Scientist: The target's only cysteine sits on a strand, among hydrophobic side chains at the binding site. The protein is a CheW-like domain-containing protein from an endosymbiont of Galathealinum brachiosum, and this sequence may be just one domain of it: MSEEIKCMILKINGDELLMPNASVAEIIPIKNIINVANKPAWMLGYLDWRGHSVPLVSFEAMGEVRMPSLASGNVKAAVLFSIGEDSNFPFMSILMQDAPSIINVKEADVISNKEKINHPAVGDKVMMADGTYSIINLEKLESIVKEVMTH

The starting minibinder is: MIEEEKLKKLSSFLSRNGGWRIYEFSQDGDRWRLVIKDPSDEIEFEFTSKDSEALIALAYLKIQEHRRR

Predicted structure:
Amino acid sequence: MSEEIKCMILKINGDELLMPNASVAEIIPIKNIINVANKPAWMLGYLDWRGHSVPLVSFEAMGEVRMPSLASGNVKAAVLFSIGEDSNFPFMSILMQDAPSIINVKEADVISNKEKINHPAVGDKVMMADGTYSIINLEKLESIVKEVMTH
Amino acid sequence: MIEEEKLKKLSSFLSRNGGWRIYEFSQDGDRWRLVIKDPSDEIEFEFTSKDSEALIALAYLKIQEHRRR
């Protein structure tokens, strides 16, 4: 049968990320970032959210292609459920440059984008009628973030 | 037509994300078909497209959606 997948589009600097809507726990404003010394530039710090210390990362800085902006009045964090079963790492978050959008992805709408993938946590790139998107590999993103948190 | 490395990466991802496997990846005329199944063969997802590589992207999205629950 034909499949339809409810997805969220996360707007980052220079790209739009596509992931299942179900992977997003909450979209929150960024008020306080708890800074941490001696971490990669893409590890922005931690957010205090619902009693959790949630790492906040810059997805684009992770690929070393673009830098995030925190000066915009529209920046928000997408808090994501971790995909693994590590109870010590239940959430992570991505800095967004603007509010996200919701789209229902149908198989007929998707065309492969053959651009070279230069980001470790991008699983694939696609085109649809309204633009191009990078599909996040949530398992890989979680692995990268966890590695920094353990040192 | 499809890069064998991309198919290998998908297969590894499916296995690590719930024990899923590629049951079918075949062509019928100008359309490609991808079927993935869970380890007990009780649940399956099917995709079709003229673009075989689009099936890879759809599988990534669907499995990550399913894994959330």

Colleague: Its second helix lays L61 against that cysteine, target C7. All structures and binding outcomes here come from computation, and none from experimental measurement.

Scientist: Binder S49, on the third strand, grazes target V110. What does S49→L do?

Colleague: The modelled interface is essentially unchanged, so the starting design remains the running best. Leucine only brushes target E107, A108 and V110, probably too lightly to bury much surface.

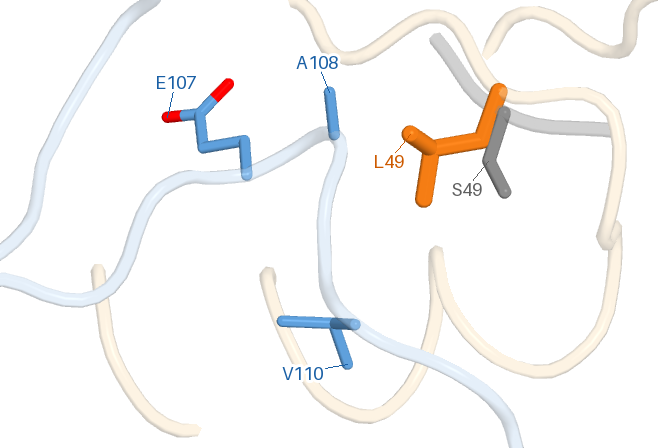
S49→L beside target E107, A108 and V110, with the old side chain gray, the new one orange and target residues blue. Each close-up shows one of several predicted models, with close polar atoms joined by dashes; the text counts only contacts that most of the models share.

Scientist: What about E3→D with R16→K? Binder E3 has no lasting contact, while R16, on the first helix, forms a salt bridge with target E139.

Colleague: The pair is predicted to stabilize the complex, and both are carried forward. D3 stays clear of the target, and K16 rests on E139 without the bridge. Binder F13 and A57 gain packing on target E139 and I135, which may help, but neither substitution can be credited alone.

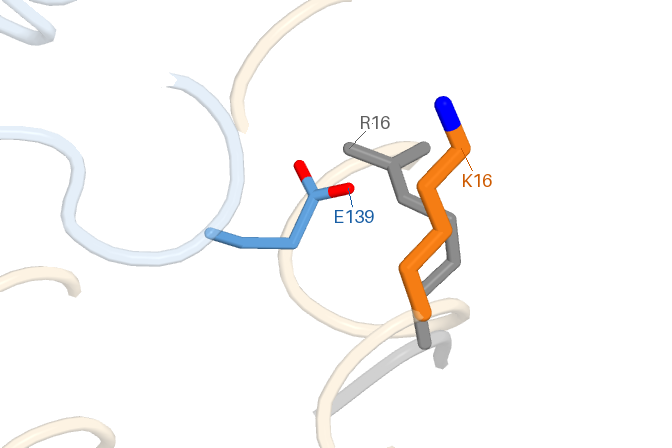
R16→K near target E139.

Scientist: Take K6→E, K16→Y and E46→R. In the binder, K6 forms a salt bridge with target D124, K16 rests on target E139, and E46 skims target E107.

Colleague: The modelled interface deteriorates. Y16 keeps its packing and R46 makes only glancing contacts, but E6 loses touch with the target. Putting a negative charge near an aspartate is the likeliest cost.

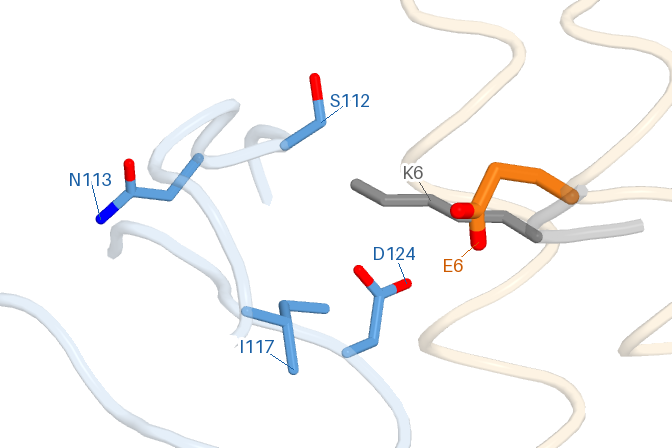
K6→E with target S112, N113, I117 and D124.

Scientist: And L61→Y with R68→S? On the second helix, L61 nestles among target I5, C7, L18, M19 and I135, and R68 lies on target A22, S23 and F81.

Colleague: They are predicted to destabilize the complex greatly. Y61 hydrogen-bonds to the target's M19 backbone but trades I135 for P20, while S68 bonds to S23 and loses F81. Binder T48 also loses its bonds to target E107, so the larger ring may be displacing the binder.

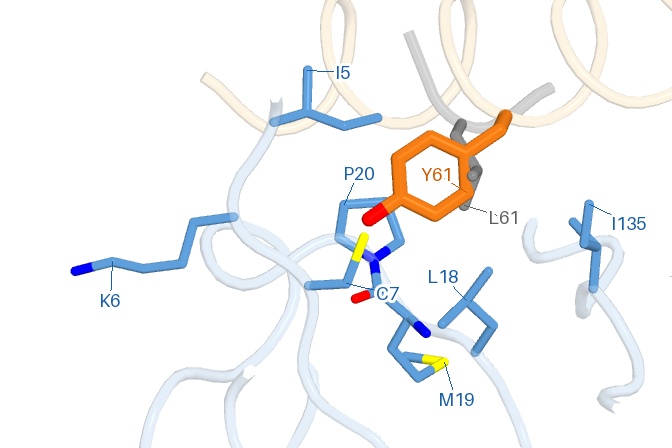
L61→Y among target I5, C7, L18, M19, P20 and I135.

Scientist: How do K9→R, D28→S and E53→N fare? Binder K9 and D28 make no steady contact. E53, on the second helix, hydrogen-bonds to target S112 and pairs with target K114.

Colleague: The modelled interface improves, making this variant the running best. R9 skims target I117 and G123, S28 stays away, and N53 brushes target S112 and D124. Binder K6 and Y60 now pack on D124, and binder D51 bonds to S112. Removing negative charge near D124 might help, though the substitutions come together.

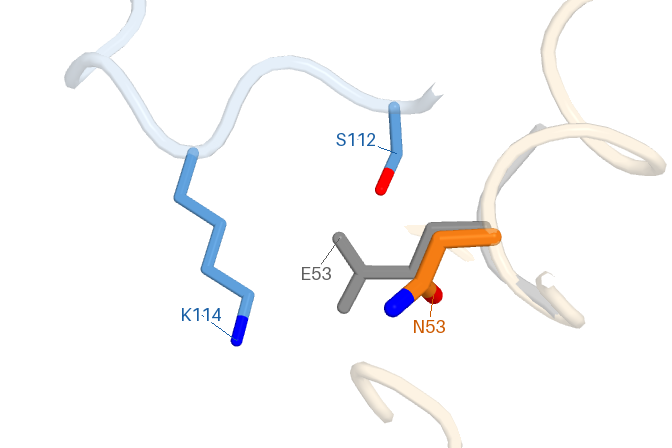
E53→N beside target S112 and K114.

Scientist: Suppose R9→H comes with N17→K. R9 has only those light contacts, and N17, in a binder loop, leans on target E139.

Colleague: A large deterioration of the modelled interface follows. H9 loses contact and K17 merely grazes target I83. Binder F13 leaves target N137, and binder A57 leaves target D124. Those losses plausibly outweigh a new salt bridge from binder K16 to E139.

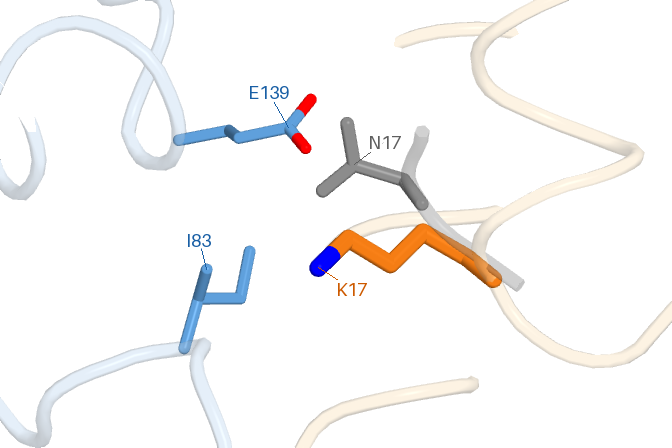
N17→K near target I83 and E139.

Scientist: What of T48→A and Q64→E? Binder T48 holds target E107 through two hydrogen bonds, one involving backbone. Q64, on the second helix, packs on target P20 and L138 and bonds to the backbones of I136 and L138.

Colleague: The complex is predicted to be much less stable. A48 keeps only the backbone bond, and E64 loses the bond to I136. Each substitution removes a side-chain hydrogen-bond donor, so either could be responsible.

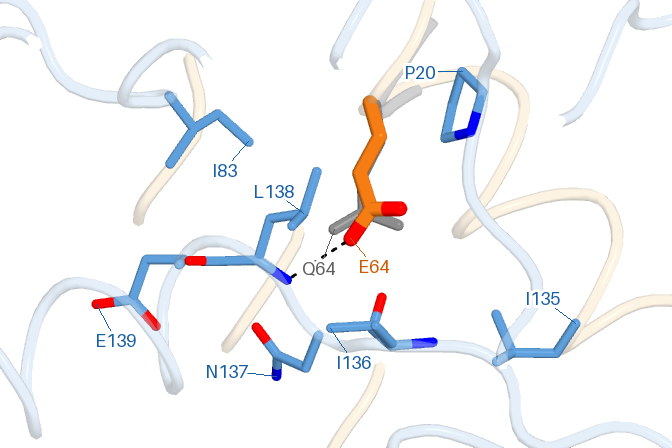
Q64→E with target P20, I136 and L138.

Scientist: Binder A57, on the second helix, sits against target D124 with a backbone hydrogen bond. What does A57→L do by itself?

Colleague: It is predicted to destabilize the complex severely. Leucine reaches target S112, D124, V126 and I135, but the backbone bond disappears and binder Y60 loses target G123 and D124. The extra bulk probably props the helix away from the surface.

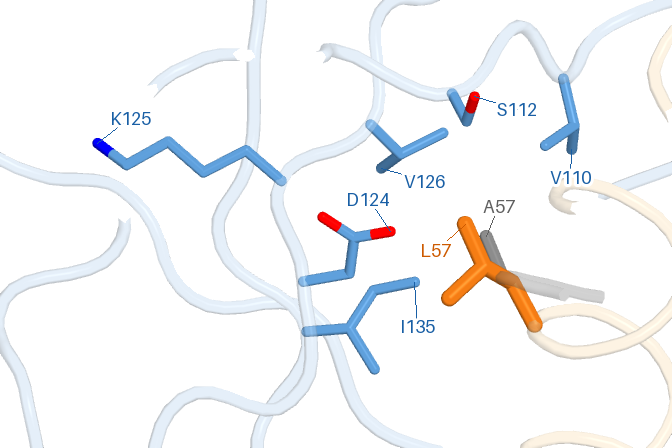
A57→L among target S112, D124, V126 and I135.

Scientist: Consider F13→W, E65→S and R69→M. Binder F13 packs on target N137, E65 covers target I5 and P20, and the terminal R69 grazes target E85.

Colleague: Here the modelled interface deteriorates. W13 exchanges packing for a hydrogen bond to N137, S65 keeps only P20, and M69 has no stable contact. Lost packing is a plausible cause, without pointing to one substitution.

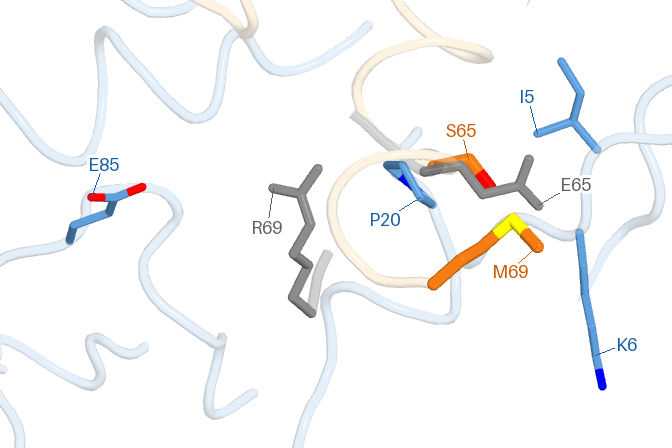
E65→S and R69→M with target I5, P20 and E85.

Scientist: And N17→Q with L58→K? N17 leans on target E139, and L58, on the second helix, packs on target E107 and V110.

Colleague: Predicted stability falls sharply. Q17 only brushes target I83 and E139, while K58 keeps E107 but loses V110. A charged side chain is probably a poor partner for that valine, although the loop substitution may contribute.

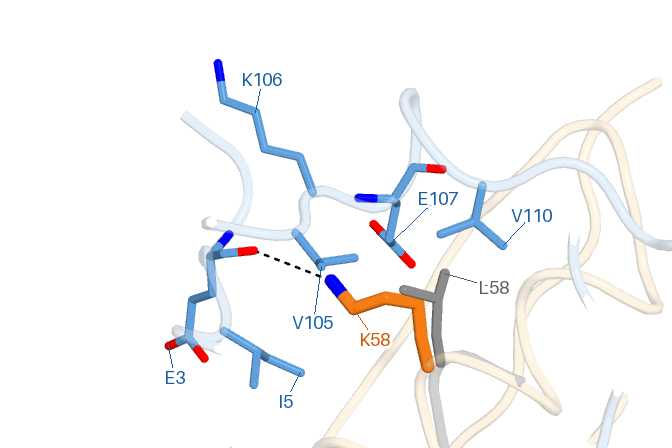
L58→K near target E107 and V110.

Scientist: What happens with A54→F, K62→R and Q64→Y, all on the second helix? A54 touches target V110 and I111, K62 pairs with target E3 and packs on I5, and Q64 bonds to the target's I136 and L138 backbones.

Colleague: The modelled interface deteriorates drastically. The variant has no reliable placement, so its contacts are unknown. Two new aromatic rings may simply not fit on this closely packed face.

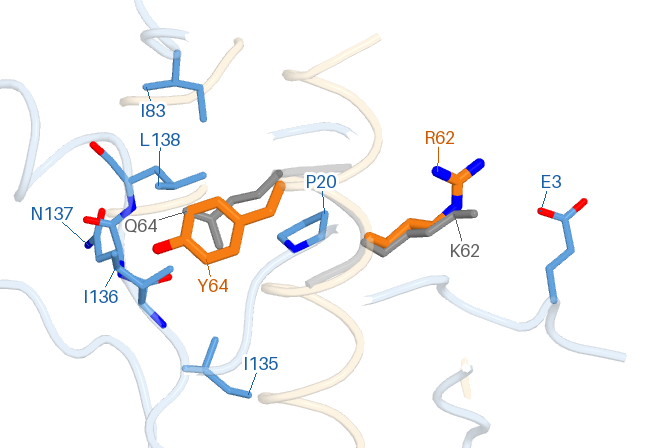
Q64→Y and K62→R laid onto the earlier design's pose, with target E3, P20, I136 and L138.

Scientist: How about K16→N, A57→L and R68→S together? K16 rests on target E139, A57 on target D124, and R68 on target A22 and F81, with a bond to the A22 backbone.

Colleague: This combination is predicted to destabilize the complex heavily. N16 hardly reaches E139, and S68 loses F81 while bonding to target S23. L57 again costs binder Y60 its contacts with target G123 and D124. Given its effect alone, the leucine could account for the result.

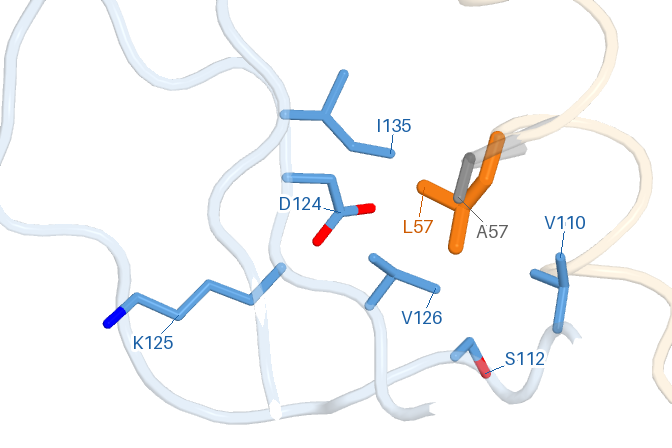
A57→L with target V110, S112, D124, V126 and I135.

Scientist: Binder E46, on the third strand, skims target E107, and E65 covers target I5 and P20. What comes of E46→M with E65→Q?

Colleague: The modelled interface holds steady, and the running best stays. Both replacements keep the same contacts, suggesting that neither negative charge is essential.

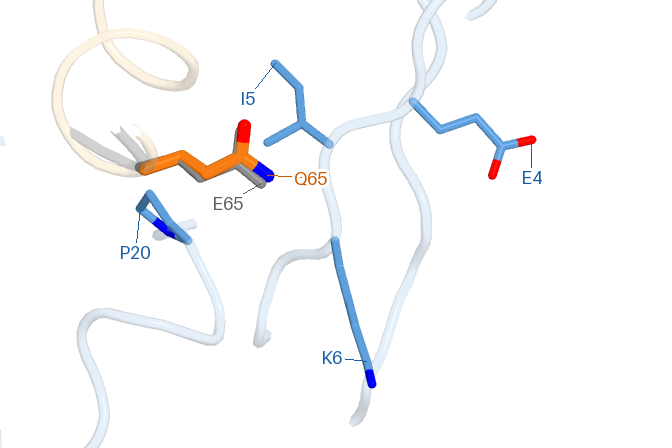
E65→Q beside target I5 and P20.

Scientist: And K16→N alone, where the lysine rests on target E139?

Colleague: Predicted stability hardly moves, so the lysine stays. N16 only grazes E139, and binder K62 loses its salt bridge with target E3. Neither contact appears crucial, which also suggests N16 contributes little to the loss seen alongside L57 and S68.

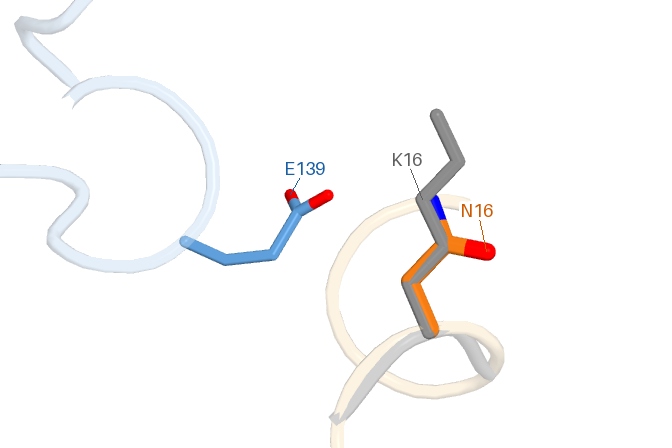
K16→N near target E139.

Scientist: What about E46→Q, N53→L and L61→N? E46 skims target E107, N53 brushes target S112 and D124, and L61 fills the hydrophobic patch around target C7.

Colleague: The modelled interface suffers a large deterioration, and no dependable binding position emerges. My main suspect is N61, since burying an amide among nonpolar side chains is costly, but it is not isolated here.

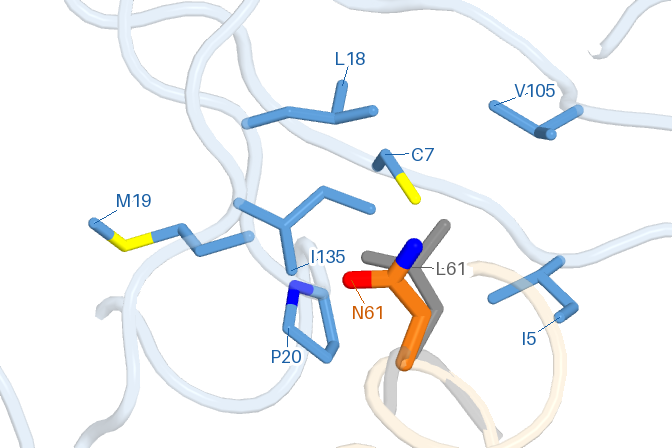
L61→N laid onto the earlier design's pose, among target I5, C7, L18, M19 and I135.

Scientist: Take K6→L with K16→T. Binder K6 forms a salt bridge with target D124 and bonds to the target's N113 backbone, while K16 rests on target E139.

Colleague: They are predicted to destabilize the complex. L6 only skims target I117, G123 and D124, and T16 grazes E139. Since position 16 tolerates asparagine, losing the polar contacts of K6 seems the likelier cause.

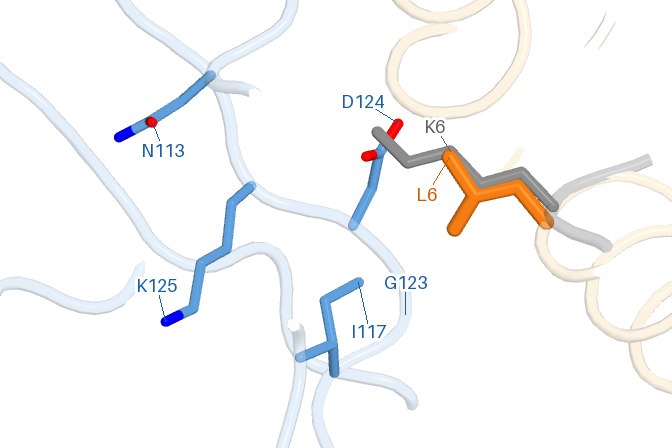
K6→L with target N113, I117, G123 and D124.

Scientist: Does E46→H matter, with that glutamate just skimming target E107?

Colleague: The modelled interface is about the same, and the substitution is not kept. Histidine touches E107 just as lightly, so this side chain probably contributes little.

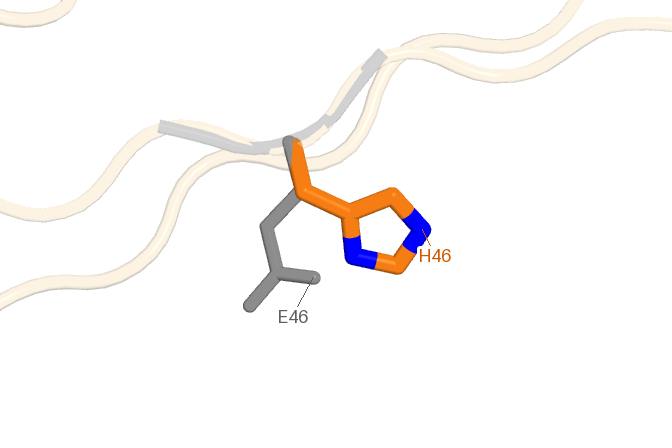
E46→H, with no target residue close enough to be drawn.

Scientist: Binder K62 pairs with target E3 and packs on target I5. What does K62→Q do?

Colleague: It is predicted to stabilize the complex and joins the running best. Glutamine keeps I5 and hydrogen-bonds to the side chain and backbone of target S2. Target M1 now packs on binder F47 and L58 and forms a backbone bond with binder E46. Securing the target's N-terminus apparently outweighs losing the salt bridge and some L61 packing.

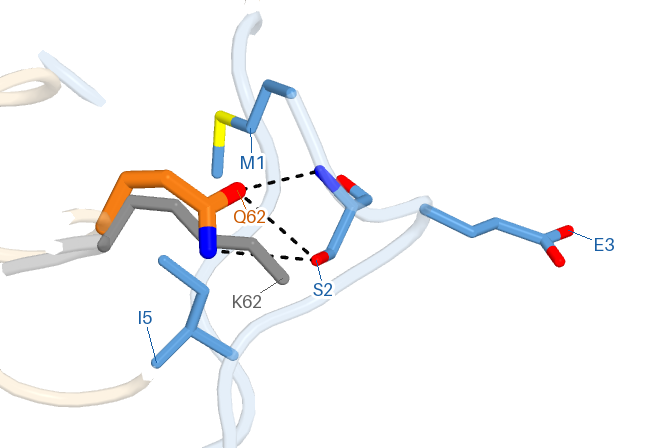
K62→Q with target M1, S2, E3 and I5.

Scientist: And N17→V, F25→L and E65→D? N17 leans on target E139, F25 on the first strand has no steady target contact, and E65 covers target I5 and P20.

Colleague: The modelled interface improves, and all three are kept. V17 packs on both target I83 and E139, L25 stays away, and D65 retains I5 and P20. Binder K6 also gains target I117. The valine's added packing may help, though its share cannot be separated.

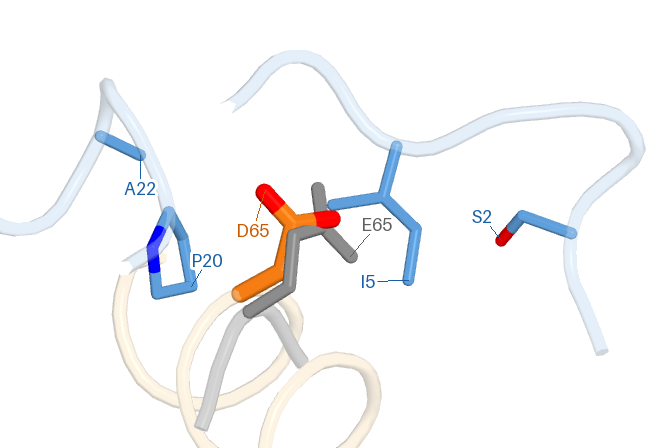
E65→D with target S2, I5, P20 and A22.

Scientist: Which design comes out best overall?

Colleague: That variant, whose modelled interface is confidently placed and greatly improved over the start: MIDEEKLKRLSSFLSKVGGWRIYELSQSGDRWRLVIKDPSDEIEFEFTSKDSNALIALAYLQIQDHRRR

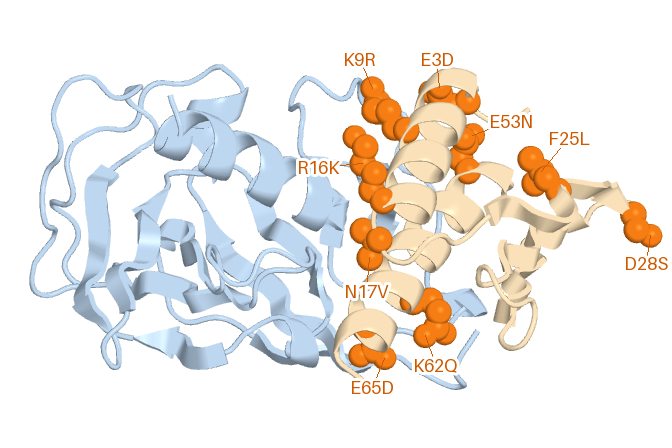
The final complex, with the target pale blue, the binder pale orange and side chains that differ from the start as orange spheres.

Scientist: So what does this target want from a binder?

Colleague: The predictions favor a closely seated helix, with leucine at binder position 61 in the patch around target C7, a small alanine at 57 against target D124, and a hydrophobic residue at 58 over target V110. Around it they favor lysine at 6 for D124, glutamine at 62 for target S2, and hydrogen-bond donors, T48 and Q64, for target E107 and the I136 and L138 backbones. V17 and R68 supply packing at the edges, while positions 46 and 49 appear tolerant.

Above all, the predictions argue against bulk at 57. With less certainty, because those substitutions come in groups, they disfavor aromatic rings at 54, 61 or 64, a polar residue at 61, charge at 58 or 64, and an acid at 6.